Design review of a minibinder against caffeine-induced death protein 2

The starting design was a 68-residue minibinder that laid its second and third helices against a helical face of caffeine-induced death protein 2, from Mucorales. All structures and outcomes described here were computed, and none came from an assay.

Target sequence: MSTPKRELTPSICFNFSFFKDFMKEFRKVDDNIINRLNSTSTQSEGVCGEFFKQMSEAYAQRDQAIDYCLKLMDEDLDKKNKKLQEDPDDFDVKNSIFTQESMRQSVSNERFVEEIIRERTLQVFKNKCRAFDVTSLEKQ

Starting design: SREERRRNRRRKREARRLHREFEAAKEDPGVSLAETKAILFRLLRVARKIPPSPEFDPILDGGIEFLQ

This is the structural model for those sequences.
């Protein structure tokens, strides 16, 4: 079971390289599940239930991480836009908005990466746990 | 169904074209990382809809690794 050792903080959110590393640790859950599913032919209902619980918990935590960072970035952008309205020629604020919008797009793109990773893990899970109902995770 | 098979054939052709474009962009010093990623996102949007296969699964894997 792989989860980040560090608590998610604003400093991680505002440094995309740190955020990518943070998410990469969470995403090791998918690698582990795929390897375990592929290395065993035993597909008991209990084992399948445990894998599904691990996937569900990991995905909720990764959603929360992305949501947390996007909320902080949106709050920061709102403050900067108000400052720019008060002084439209403030070049430092303009540059800061541009930089933050670029970083926000990068964090937002992580949702697309999540979609791809989850689809692939779920596909492996469905092939090995054919009787298990996965509709709650397929509606993302 | 026949419609689904036709859609998959079109998706495969488009994915192959985008994959070639992505590979070329990676090696082209005149193409920015942002431009290369834009091509990759287009590729992944098409390739994710193709049924699992030995041809396209590595393309999806490689694309995800490139973004991480």
């Amino acid at each position: 079971m792989s989860t980040p050792k560090r608590e998610l903080t604003p400093s991680i959110c505002f440094n995309f390289s740190f955020f990518k590393d943070f998410m990469k640790e969470f995403r090791k859950v998918d690698d582990n599940i795929i390897n375990r599913l592929n290395s065993t032919s035993t597909q008991s209902e209990g084992v399948c239930g445990e894998f599904f619980k691990q996937m569900s918990e990991a995905y909720a935590q990764r959603d929360q991480a992305i949501d947390y960072c996007l909320k902080l970035m949106d709050e920061d952008l709102d403050k900067k836009n108000k400052k720019l309205q008060e002084d439209p020629d403030d070049f430092d604020v303009k540059n800061s908005i541009f930089t933050q919008e670029s970083m926000r797009q990068s964090v937002s793109n992580e949702r697309f990466v999540e979609e791809i990773i989850r689809e692939r893990t779920l596909q492996v899970f469905k092939n090995k746990c054919r009787a298990f109902d996965v509709t709650s995770l397929e509606k993302q | 169904s026949r419609e689904e098979r036709r859609r998959n054939r079109r998706r495969k052709r488009e994915a192959r074209r985008l994959h070639r474009e992505f590979e070329a962009a990676k090696e082209d010093p005149g193409v920015s990382l942002a431009e290369t990623k834009a091509i990759l996102f287009r590729l992944l949007r098409v390739a994710r809809k193709i049924p699992p296969s030995p041809e396209f699964d590595p393309i999806l894997d490689g694309g995800i690794e490139f973004l991480q």

On the binder's second helix, Phe41, Leu44, Arg45 and Arg48 gathered around target Phe112. Phe41 also touched target Asn109, and Arg48 formed salt bridges with target Glu115 and Glu119. In the following loop, Pro52 rested on target Gln123. On the third helix, Asp61 paired with target Arg120, Ile64 lay against target Ile116 and Ile117, and Leu67 met target Val113. The terminal Gln68 made a backbone hydrogen bond with target Lys20. Each round was built on, and compared with, the best design so far, called the baseline.

Round 1 changed glutamate 23 to valine and proline 52 to methionine. The variant was predicted to roughly match the baseline as a binder, and was not kept. Position 23, on the first helix, had no steady target contact in either form. Met52 held on to target Gln123 and also reached Val124, while Ile64 lost target Ile116, so the gain and loss may have cancelled.

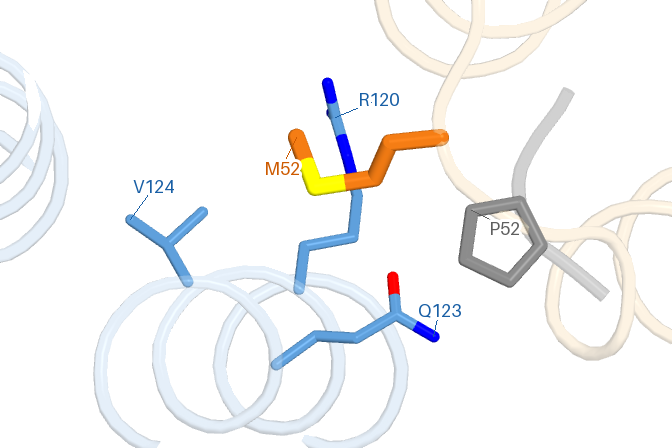
Proline 52 to methionine beside target Arg120, Gln123 and Val124, with the old side chain gray, the new one orange and the target's residues blue. Dashes in these pictures mark polar contacts in a single prediction; the text counts only contacts that most of the models share.

Round 2 changed isoleucine 64 to tryptophan and glutamine 68 to asparagine. Per the model, the pair probably impaired recognition severely. The old residues had engaged target Ile116, Ile117 and Lys20, but the variant could not be placed reliably. Tryptophan may have been too bulky for that aliphatic patch, though the shorter terminal residue could have contributed.

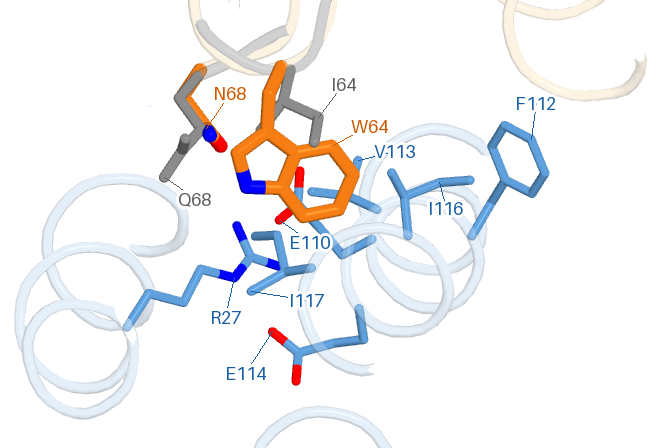
Isoleucine 64 to tryptophan and glutamine 68 to asparagine, laid onto the baseline pose near target Val113, Ile116 and Ile117.

Round 3 changed leucine 44 to valine and glutamate 65 to lysine. The predicted effect was much weaker binding. Leu44 had pressed against target Phe112, whereas Glu65, on the third helix, only grazed target Lys24. No dependable pose emerged. Valine may have been too short to reach the ring, and the new lysine may have repelled the target's.

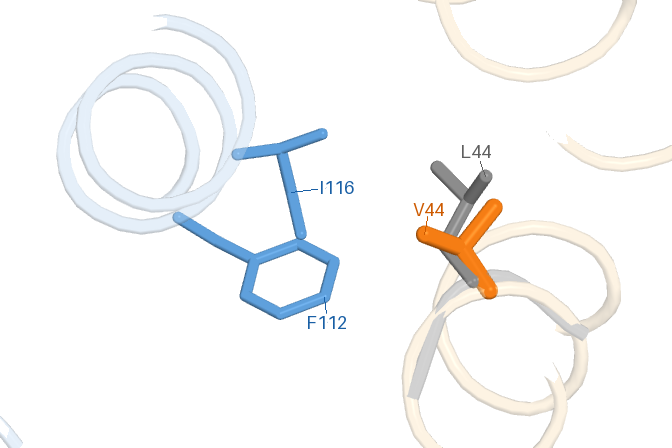
Leucine 44 to valine beside target Phe112 and Ile116.

Round 4 changed leucine 60 to isoleucine and leucine 67 to glutamine, both on the third helix. In the computational screen, this was predicted to weaken binding greatly. Leu60 had only brushed target Arg120, while Leu67 had covered target Val113. Putting a polar amide on that hydrophobic spot was a plausible cause, but the variant's placement was too uncertain to tell.

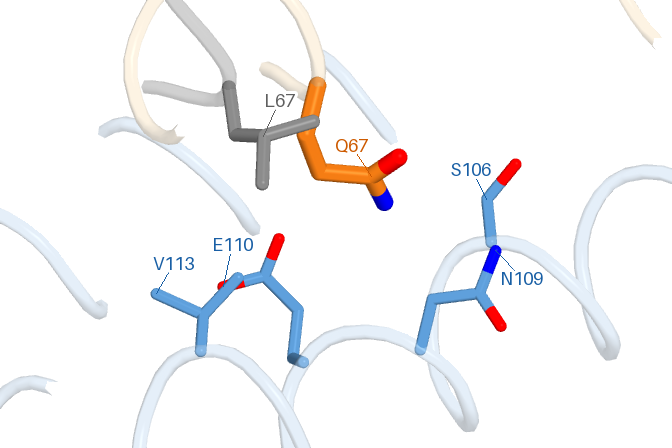
Leucine 67 to glutamine beside target Asn109, Glu110 and Val113.

Round 5 changed leucine 44 to aspartate and aspartate 61 to proline. The replacements appeared highly detrimental to modelled binding, and left no trustworthy pose. Either could have been responsible: aspartate put a charge where leucine had met target Phe112, and proline removed the acid that paired with target Arg120 while risking a kink in the third helix.

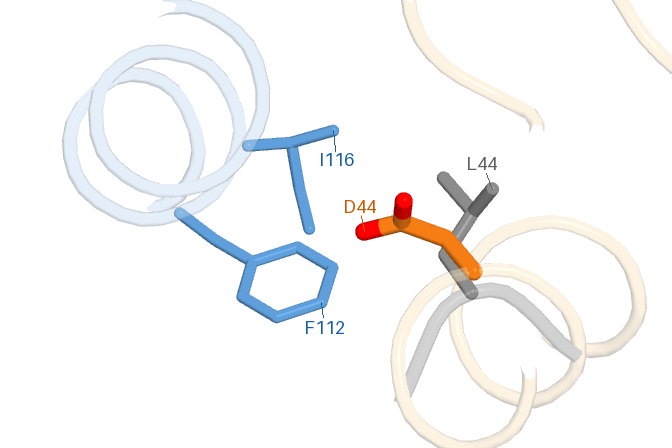
Leucine 44 to aspartate, laid onto the baseline pose near target Phe112 and Ile116.

Round 6 changed lysine 37 to glutamine and arginine 48 to serine, both on the second helix. The variant was predicted to bind far better than the baseline, and took its place. Neither residue at position 37 touched the target steadily. Ser48 gave up the arginine's salt bridges and its contact with target Phe112, and sat against target Ile116 and Glu119.

Arg45 took over the bridge to target Glu115, Lys49 met target Glu119, and Ile64 traded target Ile117 for Val113. Phe41 lost target Asn109, and Leu67 lost target Val113. A smaller residue at position 48 may have let the helices settle more closely, although neither replacement was tested alone.

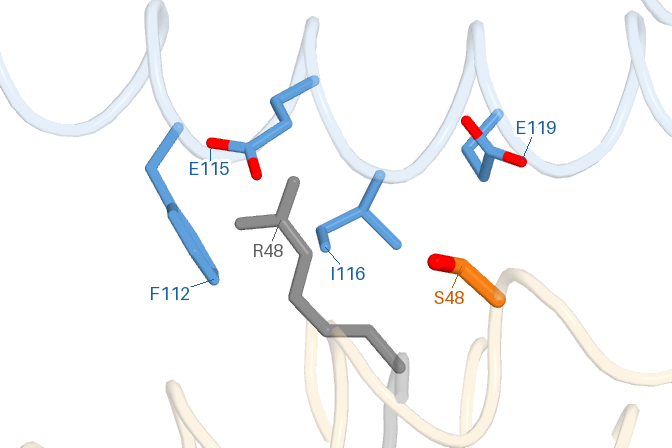
Arginine 48 to serine beside target Phe112, Glu115, Ile116 and Glu119.

Round 7 changed phenylalanine 41 to aspartate and leucine 67 to glycine. According to the model, recognition probably suffered badly. Both old side chains lay against target Phe112 in the baseline, and the variant found no convincing position. Stripping hydrophobic cover from that ring was a likely reason, and glycine may also have loosened the end of the third helix.

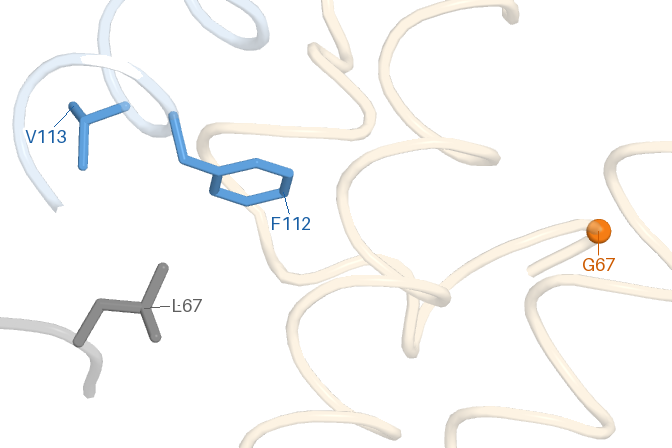
Leucine 67 to glycine, laid onto the baseline pose near target Phe112 and Val113.

Round 8 changed phenylalanine 41 to isoleucine and serine 48 to valine. The expected effect was stronger binding, and both replacements were carried forward. Ile41 kept the contact with target Phe112. Val48 retained target Ile116 and Glu119, reached Arg120 and made a backbone hydrogen bond with Gln123, while binder Lys49 left Glu119. The contacts suggested that a compact nonpolar group filled this site better than serine, though Ile41 may have shared the credit.

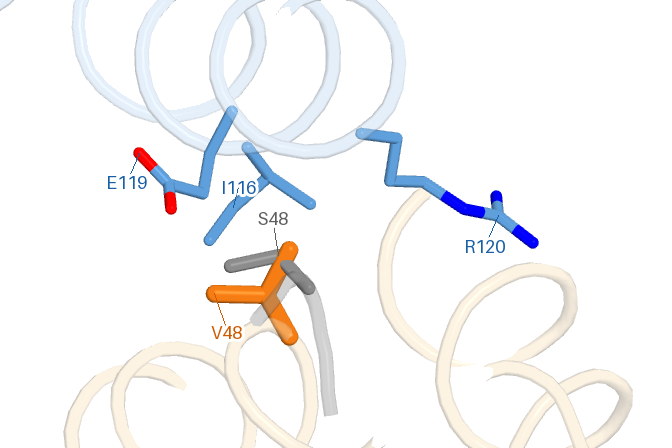
Serine 48 to valine beside target Ile116, Glu119 and Arg120.

Round 9 changed aspartate 57 to glutamine and isoleucine 64 to phenylalanine. The screen predicted a large loss of binding. Asp57, on the third helix, had lightly touched target Arg120, and Ile64 had rested on target Ile116. The new contacts could not be read with confidence. As in round 2, an aromatic ring at position 64 may have crowded the interface, but losing an acid near the arginine could also have mattered.

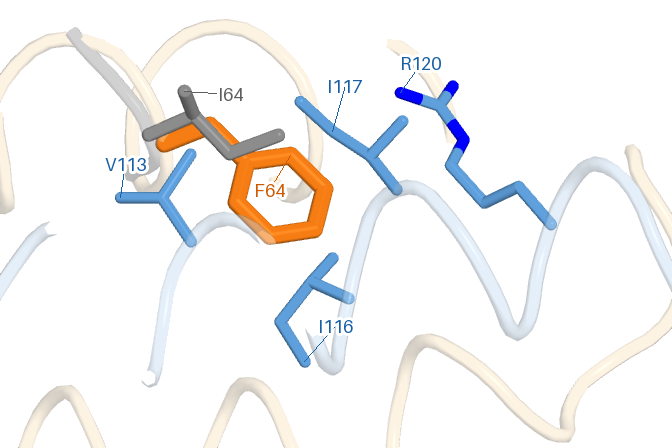
Isoleucine 64 to phenylalanine, laid onto the baseline pose near target Val113, Ile116, Ile117 and Arg120.

Round 10 changed leucine 44 to valine and valine 48 to histidine. The pair appeared very damaging to predicted binding. Between them, the old residues had covered target Phe112, Ile116, Glu119 and Arg120, and no credible pose survived their replacement. Valine at position 44 echoed round 3, again with a companion change, and histidine may have been too large for position 48.

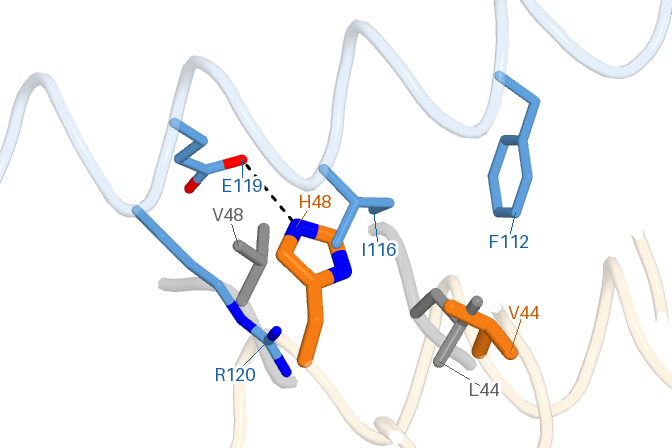
Valine 48 to histidine and leucine 44 to valine beside target Phe112, Ile116, Glu119 and Arg120.

Round 11 changed arginine 45 to leucine and leucine 60 to glycine. The baseline was predicted to remain the better binder. Leu45 touched target Glu115 and Ile116 but lacked the arginine's salt bridge and its contact with Phe112, and Gly60 lost the leucine's contact with target Arg120. The pose shifted, bringing Ile59 onto target Arg120 and Ile64 onto target Ile117. Meanwhile Leu44 left target Phe112, Val48 left target Ile116 and the Asp61 salt bridge broke, so the cost seemed to spread beyond the replaced positions.

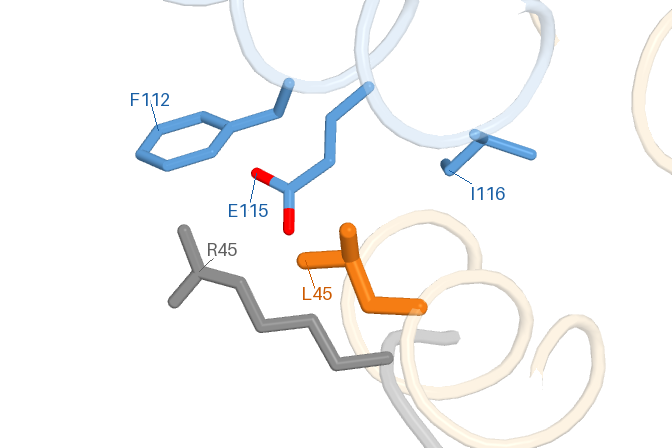
Arginine 45 to leucine beside target Phe112, Glu115 and Ile116.

Round 12 changed arginine 11 to tyrosine and isoleucine 41 to lysine. Per the model, this probably enhanced recognition, and the variant became the baseline. Position 11, on the first helix, made no steady target contact before or after. Lys41 stayed against target Phe112 and added a hydrogen bond to target Asn109, which binder Gln37 now bonded as well. Lysine plausibly suited this spot because its hydrocarbon stem could lie on the ring while its amine reached the amide.

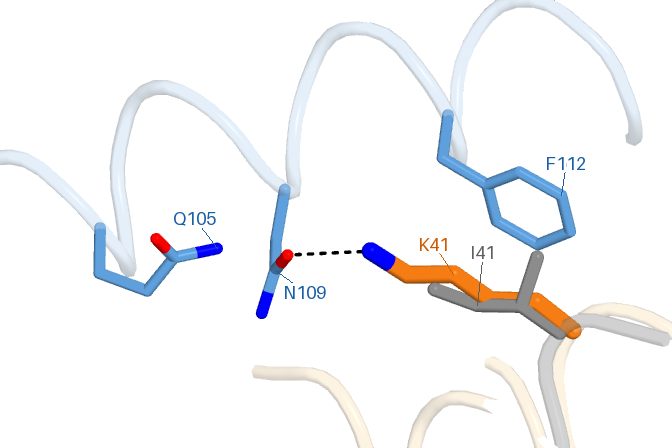
Isoleucine 41 to lysine beside target Gln105, Asn109 and Phe112.

Round 13 changed isoleucine 50 to valine and aspartate 61 to glutamine. Computed binding was neither clearly stronger nor weaker, so the baseline stood. In the loop, Ile50 had skimmed target Gln123, whereas Val50 made a backbone hydrogen bond with target Arg120. That arginine lost its bridge to position 61 and its contact with binder Leu60 but gained binder Pro52, and Lys49 paired with target Glu119. The new contacts around the loop may have offset those lost on the third helix.

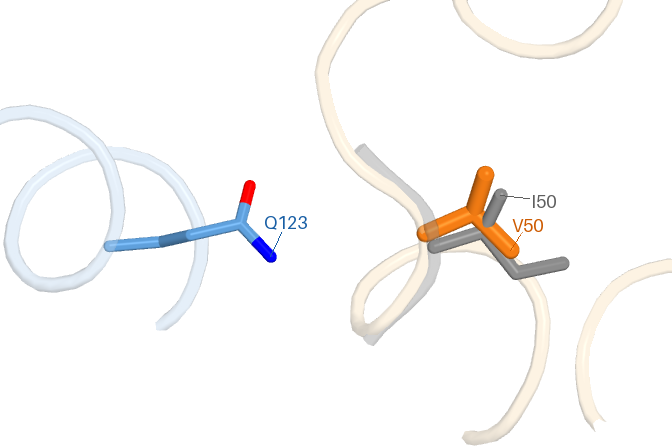
Isoleucine 50 to valine beside target Gln123.

Round 14 changed glutamine 37 to tryptophan and arginine 45 to asparagine. In the screen, this was predicted to weaken binding. Trp37 leaned on target Asn109 without the glutamine's hydrogen bond, and Asn45 kept target Phe112 without the bridge to Glu115. Ile64 also lost target Val113, while Gln68 picked up target Lys24. Simple packing seemed a poor substitute for the polar pairings.

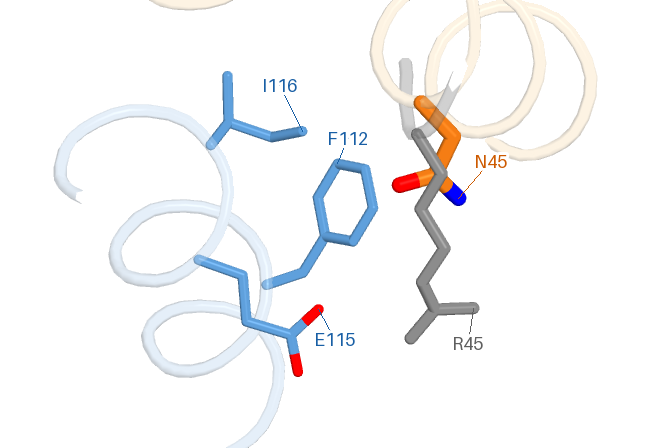
Arginine 45 to asparagine beside target Phe112, Glu115 and Ile116.

Round 15 changed lysine 41 to glutamine and arginine 45 to leucine. The replacements appeared detrimental to modelled binding. Both new residues still touched target Phe112, but the bridge to target Glu115 disappeared, as did the hydrogen bonds from positions 37 and 41 to target Asn109. Ile64 moved from target Val113 to Ile117, and Gln68 from target Lys20 to Lys24. Again, the missing polar links offered the simplest explanation.

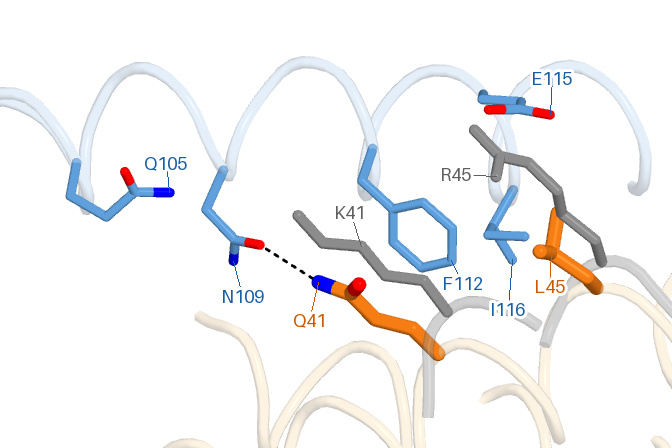
Arginine 45 to leucine and lysine 41 to glutamine beside target Asn109, Phe112 and Glu115.

Round 16 changed lysine 41 to phenylalanine and proline 54 to glycine. The baseline was predicted to bind better than this variant. Phe41 met target Phe112 but could not supply the hydrogen bond to Asn109, which fitted the reading of round 12. Position 54 had no steady target contact either way, though a glycine there may have made the loop more flexible at some cost.

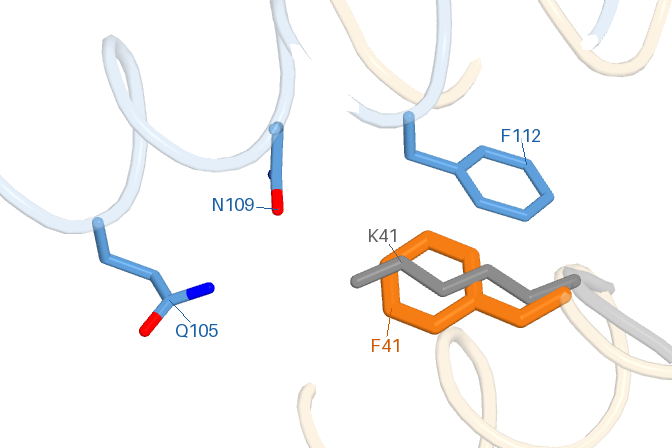
Lysine 41 to phenylalanine beside target Gln105, Asn109 and Phe112.

The best design overall came from round 12 and was predicted to bind far better than the start. It carried arginine 11 to tyrosine, lysine 37 to glutamine, phenylalanine 41 to lysine and arginine 48 to valine.

Final design: SREERRRNRRYKREARRLHREFEAAKEDPGVSLAETQAILKRLLRVAVKIPPSPEFDPILDGGIEFLQ

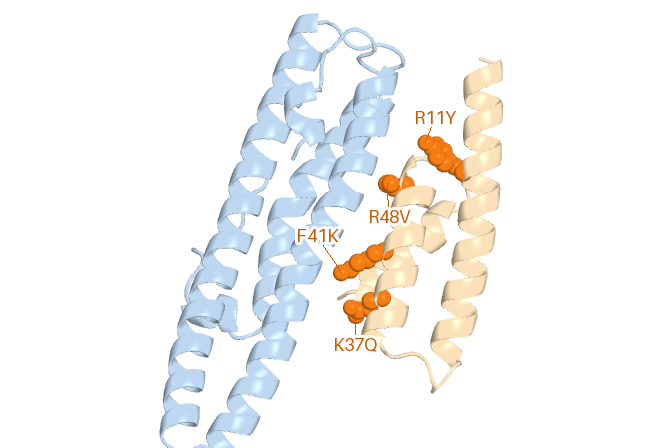
The whole final complex, with the target pale blue, the binder pale orange and the side chains that differ from the start as orange spheres.

The predictions favored an aliphatic core of binder Leu44, Ile64 and Leu67 over target Phe112, Val113 and Ile116, with a compact residue such as valine at position 48. Around that core they favored long side chains with polar tips: Gln37 and Lys41 bonding to target Asn109, and Arg45 pairing with target Glu115, with both basic residues also lying on Phe112. Binder Asp57, Leu60 and Asp61 surrounded target Arg120, although the Asp61 bridge seemed replaceable when the loop made other contacts. Gln68 rested on target Lys20 and hydrogen-bonded to target Glu110.

Because every round paired its replacements, these preferences remained inferences, and no contact established a role for Tyr11. The predictions disfavored variants with a shorter or charged residue at binder position 44, an aromatic ring at 64, glutamine or glycine at 67, a bulky residue at 48, an acid at 41 or a neutral residue at 45, as well as those with proline or glycine within the third helix.